User: A glutamine on a strand of my target, a PilZ domain-containing protein, sits where a nanobody's CDR1 and CDR2 meet. What surrounds it?

Target: MIKQARPGNYEMRHASRLPVSLVVTAEHRRLGEIKLNIRNISAQGFMVQGGLDLQRGERLEVHLPIVGRMDALLVWSHDGRTGFQLERVMRDEDLRRLVRQFQDEPCIRDH

Starting nanobody: QVQLQESGGGLVQAGGSLRLSCAASGNTENINLMGWYRQAPGKEREFVAAINRDGTAYYADSVKGRFTISRDNAKNTVYLQMNSLKPEDTAVYYCASLVTRYWGQGTQVTVSS

The two are predicted to dock like this:
């Protein structure tokens, strides 16, 4: 029996990236200390707004709140955004605390 | 404390293929990235390919389309299939748990014209 692809099981590709507004410091072997404007994050990685003078495959040591120091690999850069993957998967409780502390606030209505 | 064991290097003629393997042992829990760097004589170590825990692969432009990285999470092992090899691919290939600063001993790949 030939197994057919199932509609509706399509959503396996996306990472559960969560919106944050978080500026951190990072260390690079050539550039020294730089700042990263992190705009979304998951247990595996994060996206930075702004171009960096770095190439794919370069490494940074990032200083994440709650988590501490962790190395990250630059994996893509385009359209003024840069994507990184972390060396290890972040623990779920650490991610939740980080997102709760640095996520964008819900829209606040007048009164 | 991650230990990396590379294998599969050797001498091959241009146009040929080799498959490198890297087995990780020790504190491998929650490792996200594994991959390969290479260093040719007189050059700095350069990125070749990486694969994350969910199987998404990343490649240097110089090897894209010719090299394929894959991963067996049950064995904590990463593979690099190298096709259409060129003399400029000659280097020591290092497996890395890419951002933990742990490196294997390296495996020599020599591509003769």
């Amino acid at each position: 029996m030939i197994k057919q692809a199932r509609p509706g099981n399509y959503e396996m590709r996306h990472a559960s990236r969560l919106p944050v507004s978080l500026v951190v410091t990072a260390e690079h072997r050539r550039l020294g200390e730089i700042k990263l404007n992190i705009r979304n994050i998951s247990a595996q990685g994060f996206m930075v707004q702004g171009g960096l003078d770095l190439q794919r495959g370069e490494r940074l040591e990032v200083h994440l709140p709650i988590v501490g120091r962790m190395d990250a690999l630059l994996v893509w850069s385009h359209d003024g955004r840069t994507g990184f993957q972390l060396e290890r998967v972040m623990r779920d409780e650490d991610l939740r605390r980080l997102v709760r502390q640095f996520q964008d606030e819900p829209c606040i209505r007048d009164h | 404390q991650v230990q990396l064991q590379e294998s599969g290097g050797g001498l091959v003629q241009a146009g040929g293929s080799l498959r490198l393997s890297c087995a990780a042992s020790g504190n491998t829990e929650n490792i996200n990235l594994m991959g390969w760097y290479r260093q040719a004589p007189g050059k700095e170590r350069e990125f070749v390919a990486a694969i994350n825990r969910d199987g998404t692969a990343y490649y240097a432009d110089s090897v894209k389309g010719r090299f394929t990285i894959s991963r067996d999470n049950a064995k904590n092992t990463v593979y690099l299939q190298m096709n259409s090899l060129k003399p400029e691919d000659t280097a020591v290939y290092y497996c890395a748990s890419l951002v933990t600063r742990y490196w294997g001993q390296g495996t020599q790949v020599t591509v003769s014209s």

Advisor: That is target Q85, contacted by binder N32, L33, N52 and Y58, numbering sequentially along each chain. CDR1 also follows the target's E87 to V89 loop, CDR3 reaches target D71 and L73, and the framework meets target R56 and G57. All structures and binding effects here are computed, not measured.

User: The first candidate changes the binder's N to Q at position 32 and V to P at position 99. Which is predicted to bind more tightly, this or the start?

Advisor: The start, by far, so it remains our working design. Binder N32 hydrogen-bonds to target Q85 and the backbone of Q44 and L86, while V99 in CDR3 rests against target L73 and E87. The candidate has no reliable pose, and either mutation could be responsible.

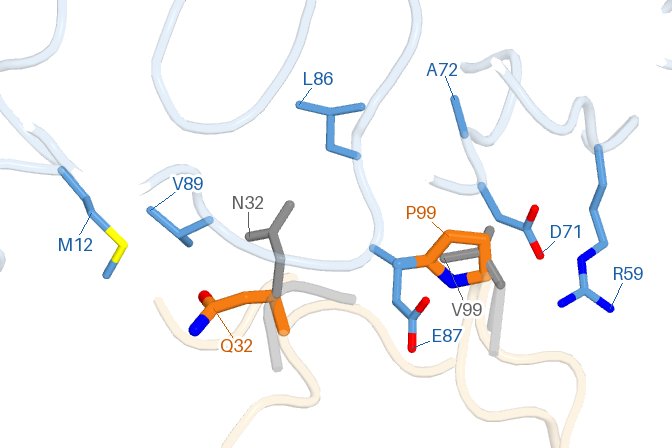
N to Q at position 32 and V to P at position 99, old side chains gray and new orange, with target residues including D71, L86 and E87 in blue. Here and below, any dashes link polar atoms that lie close in one sampled model; the text follows the consensus of the predictions, so the two can differ.

User: Is R to F at position 101 expected to enhance or reduce affinity?

Advisor: Expected to reduce it greatly. R101 in CDR3 forms a salt bridge with target D71, despite the nearby positive charge of target R59. Phenylalanine cannot pair with a carboxylate, which may be why no convincing complex emerges.

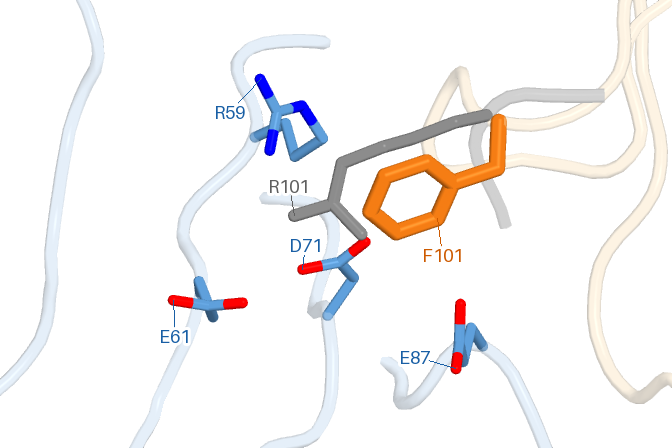
R to F at position 101, with target R59, E61, D71 and E87.

User: How should T to Y at position 100 rank against the working design?

Advisor: About level in predicted binding, so it is not kept. T100 only grazes target R59, D71 and E87. Tyrosine lies against R59, with no evident benefit.

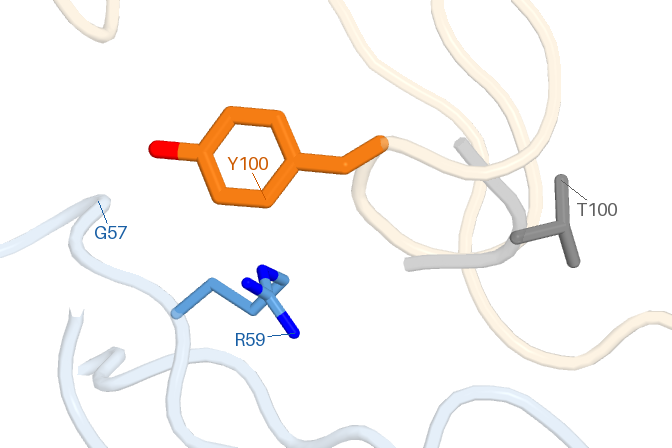
T to Y at position 100, the old binder overlaid on the new pose, with target G57 and R59.

User: Take N to G at position 30 with N to Y at position 32. Which design should bind more tightly?

Advisor: The working design, by a large predicted margin. Binder N30 pairs backbone to backbone with target V89, and N32 nestles among target Q44, R88 and V89. The candidate cannot be placed reliably. Tyrosine may not fit, or glycine may loosen CDR1.

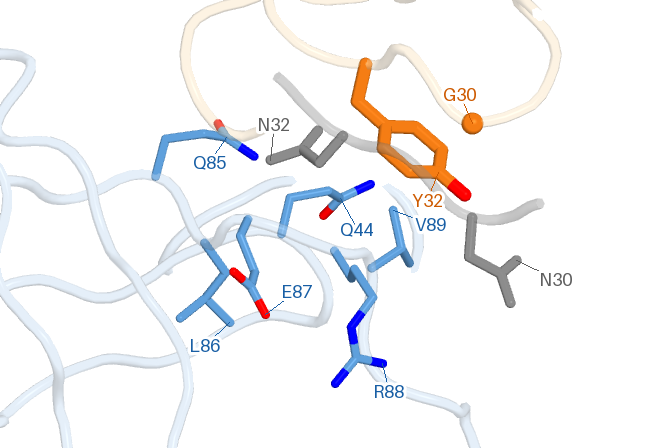
N to G at position 30 and N to Y at position 32, with target Q44 and Q85 through V89.

User: Would V to A at position 99 with T to G at position 100 raise or lower affinity?

Advisor: It is predicted to raise it, and this becomes the working design. V99 contacts target L73 and E87, whereas A99 contacts L73 and R59. G100 gives up threonine's light touches. Smaller residues may let CDR3 settle closer, though neither mutation can be credited alone.

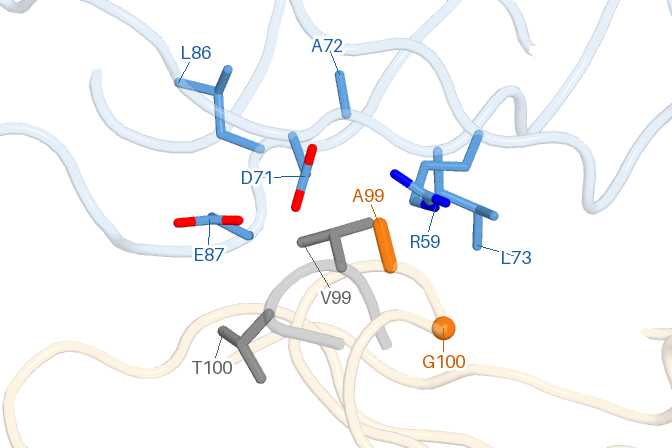
V to A at position 99 and T to G at position 100, with target R59, D71, L73 and E87.

User: Where does Y to F at position 58 rank?

Advisor: Level in modelled binding, so tyrosine stays. Either ring at this CDR2 position lies against target V75 and Q85, suggesting that the hydroxyl adds little.

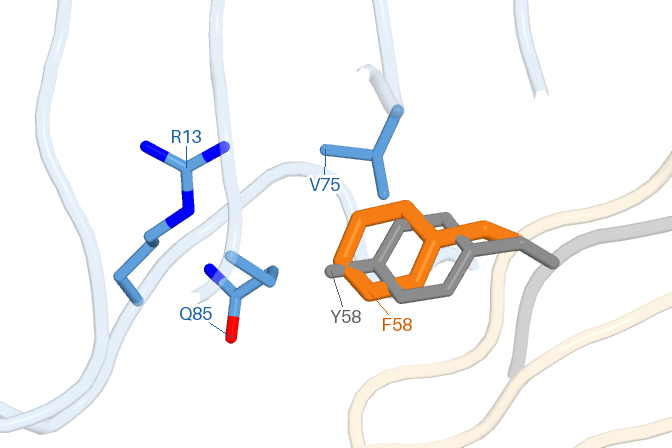
Y to F at position 58, with target R13, V75 and Q85.

User: Compare E to S at position 29 with the working design. Which is predicted to hold on better?

Advisor: Neither; they look equivalent, and E29 stays. Its backbone hydrogen bond with target R88 disappears with serine, so that CDR1 contact seems dispensable by itself.

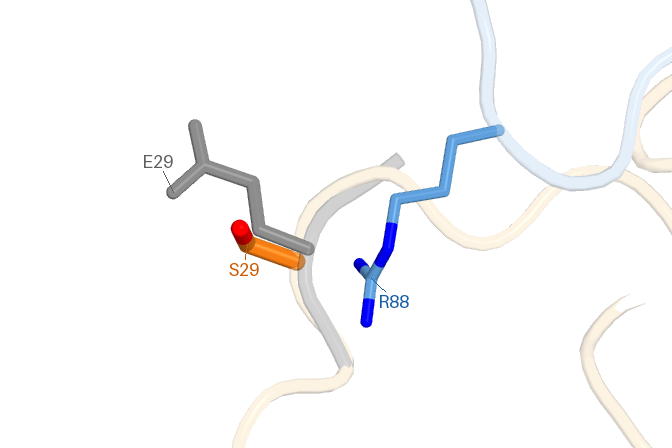
E to S at position 29, with target R88.

User: Is E to Y at position 29 with R to F at position 53 expected to help or hurt affinity?

Advisor: Expected to do neither, so both are set aside. Y29 retains the backbone bond with target R88. In CDR2, R53 brushes target Q44 and V89, while phenylalanine leans more fully on V89 without a net gain for the pair.

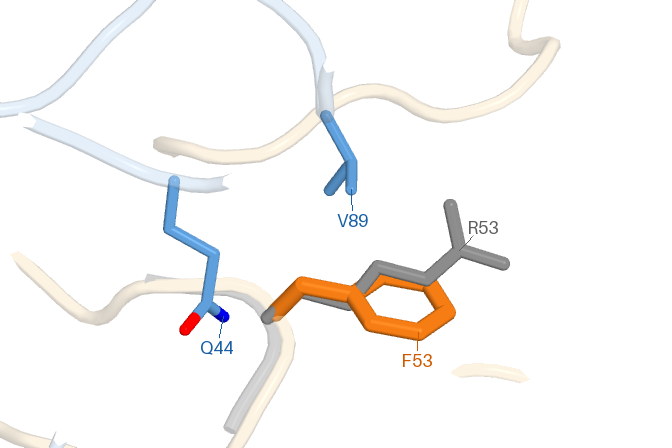
R to F at position 53, with target Q44 and V89.

User: How does N to S at position 32 with Y to V at position 58 rank?

Advisor: Far below the working design in predicted binding, with no dependable pose. Serine may be too short for N32's hydrogen bonds to target Q44, Q85 and L86, and valine may cover target V75 less well than a ring. Their effects cannot be separated.

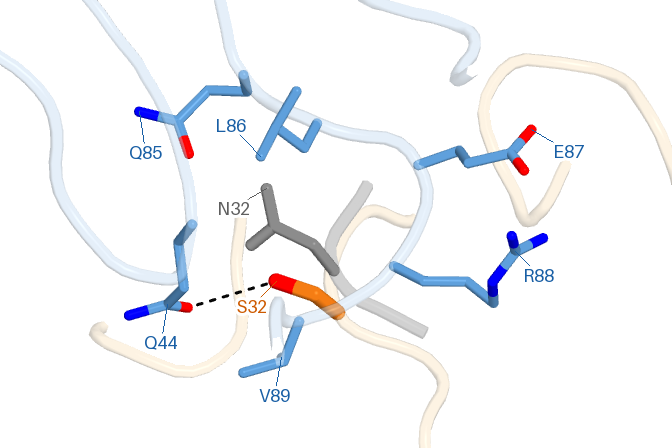
N to S at position 32, with target Q44 and Q85 through V89.

User: Which binds more tightly, the working design or a candidate with R to Y at position 101?

Advisor: The prediction strongly favors the working design. There, R101 forms salt bridges with target E61 and D71, while tyrosine yields no trustworthy pose. As with phenylalanine, losing the positive charge is a plausible cause.

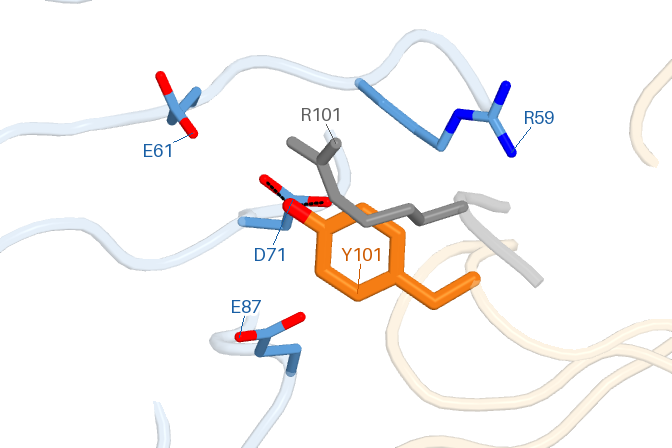
R to Y at position 101, with target R59, E61, D71 and E87.

User: Should L to F at position 33 with N to Q at position 52 strengthen or weaken binding?

Advisor: It is expected to weaken it sharply. Binder L33 sits against target L73 and Q85, and N52 hydrogen-bonds to Q85. Both replacements are larger, so crowding could explain why the candidate finds no clear placement.

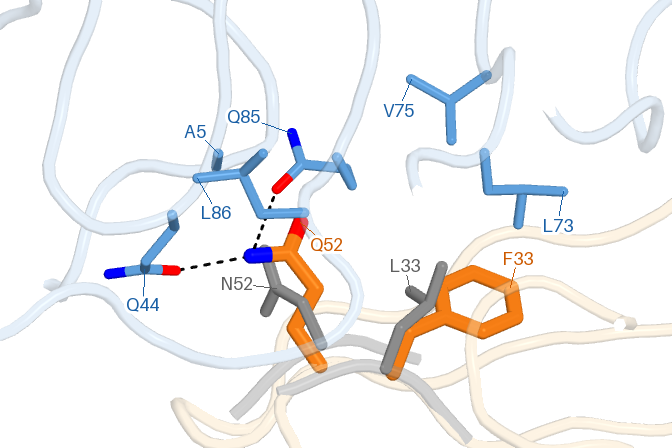
L to F at position 33 and N to Q at position 52, with target L73, V75 and Q85.

User: Where would I to P at position 31 with A to I at position 57 rank?

Advisor: Below the working design in computed binding. I31 skims target E87 and R88, proline skims only E87, and position 57 makes no lasting contact either way. Binder N27 and E29 lose their backbone bonds with target R88, perhaps because proline reshapes CDR1.

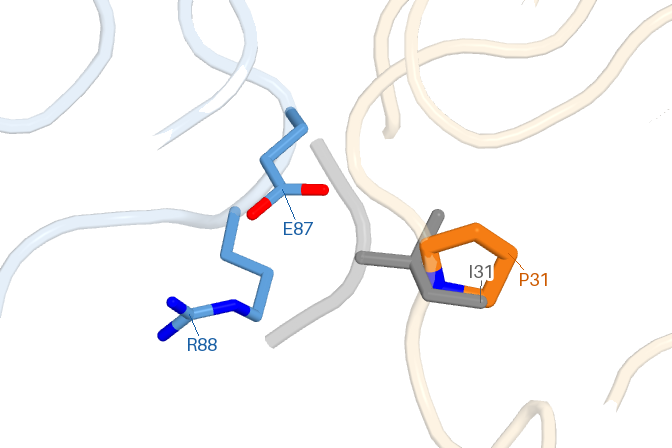
I to P at position 31, with target E87 and R88.

User: Compare R to S at position 53 with the working design. Which is predicted to bind more tightly?

Advisor: The serine candidate, which becomes the working design. Both residues only brush target Q44 and V89, so the contacts do not explain the gain.

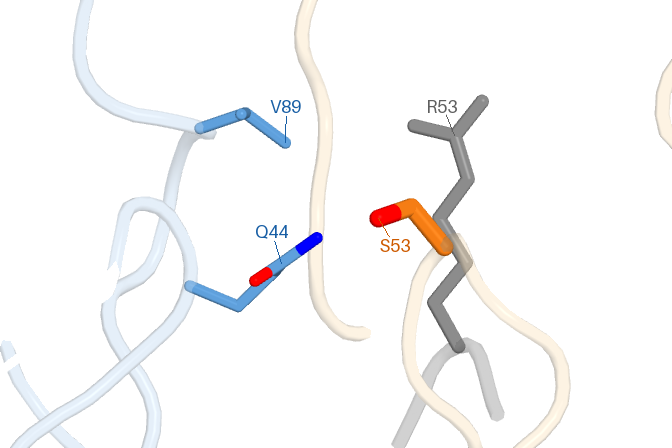
R to S at position 53, with target Q44 and V89.

User: Is D to I at position 54 expected to enhance or reduce affinity?

Advisor: Expected to enhance it, and the mutation is carried forward. D54 in CDR2 hardly reaches target Q44, whereas isoleucine fits against both A15 and Q44. A nonpolar side chain is probably easier to bury there than a carboxylate, which must shed water.

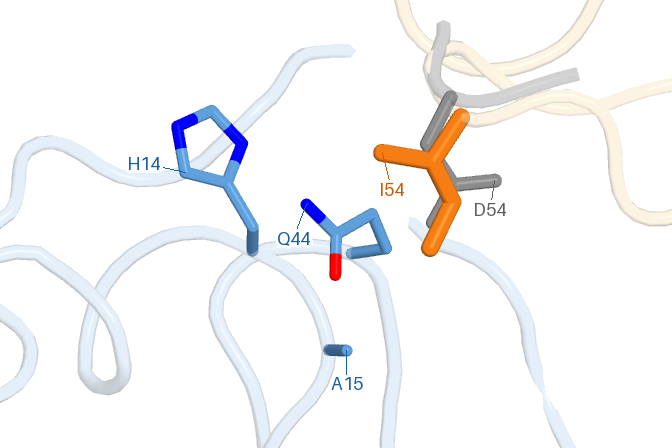
D to I at position 54, with target H14, A15 and Q44.

User: How should N to D at position 30 with G to T at position 100 rank?

Advisor: Below the working design in predicted binding. D30 keeps the backbone bond with target V89 and adds contact with R88. T100 lacks glycine's slight touch on target R59, and binder A99 loses its backbone bond and packing there. Threonine may restrict CDR3, but its effect is not isolated.

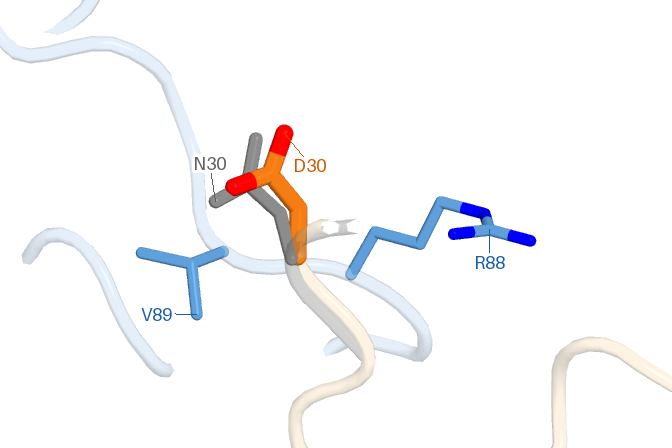
N to D at position 30, with target R88 and V89.

User: With L to F at position 33 and N to Y at position 52, which design should bind more tightly?

Advisor: The working design, by a wide predicted margin. No credible pose replaces the fit of L33 and N52 around target Q85. Crowding is again plausible, but both candidates altering this pair contain F33, so position 52 may not be to blame.

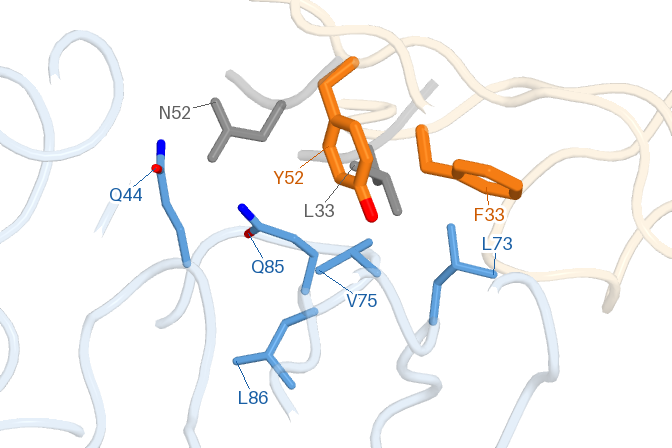
L to F at position 33 and N to Y at position 52, with target L73, V75 and Q85.

User: Would N to D at position 30 with L to G at position 98 raise or lower affinity?

Advisor: It is predicted to do neither, so the working design stands. D30 again adds contact with target R88, while glycine trades L98's packing against target E87 and R88 for faint touches. Binder I54 loses target A15, and A99 again loses target R59. These contacts do not explain the tie, and they caution against blaming the earlier D30 candidate's decline on R59 alone.

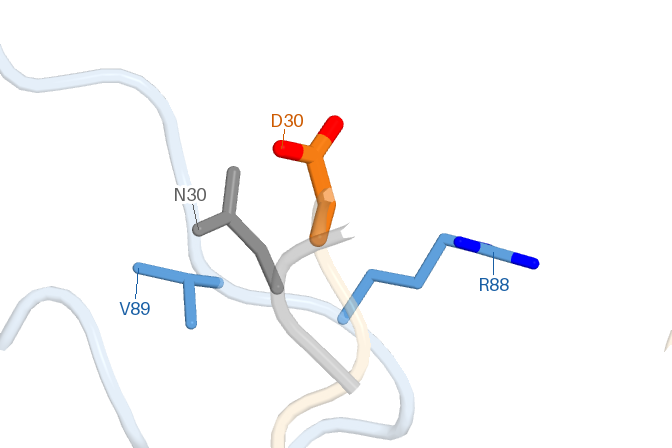
N to D at position 30, with target R88 and V89.

User: Which design comes out best overall?

Advisor: The one carrying R to S at position 53, D to I at position 54, V to A at position 99 and T to G at position 100. It is predicted to bind far better than the start, with a confidently modelled interface.

Final nanobody: QVQLQESGGGLVQAGGSLRLSCAASGNTENINLMGWYRQAPGKEREFVAAINSIGTAYYADSVKGRFTISRDNAKNTVYLQMNSLKPEDTAVYYCASLAGRYWGQGTQVTVSS

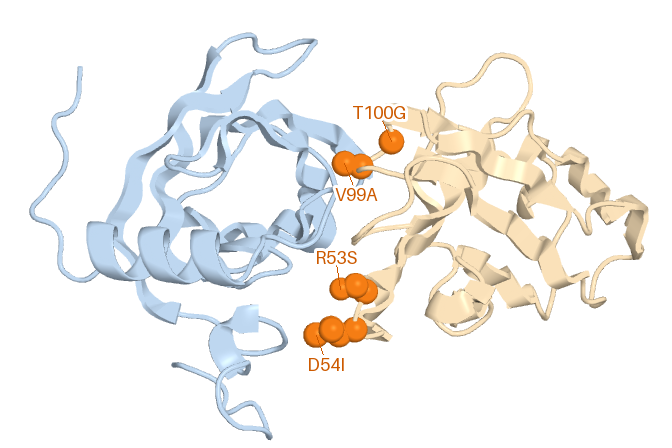
The whole final complex, target pale blue and binder pale orange, with side chains that differ from the start as orange spheres.

User: What does this target want from a binder?

Advisor: The predictions favor a close fit around target Q85: asparagine at binder position 32 for hydrogen bonding, leucine at 33 alongside asparagine at 52, and an aromatic ring at 58, although that evidence comes mostly from paired mutations. They also favor arginine at 101 facing target D71, serine at 53, nonpolar isoleucine at 54 against target A15 and Q44, and small residues at 99 and 100 together. Binder Y37, F47, Y59 and D61 contact the target's R56 and G57 patch, but remain untested.

They argue against aromatics at 101, resizing 32, enlarging 33 and 52 together, and, more tentatively, proline at 31 or 99. Added aromatic contact at 53 or 100 brings no predicted gain in these candidates.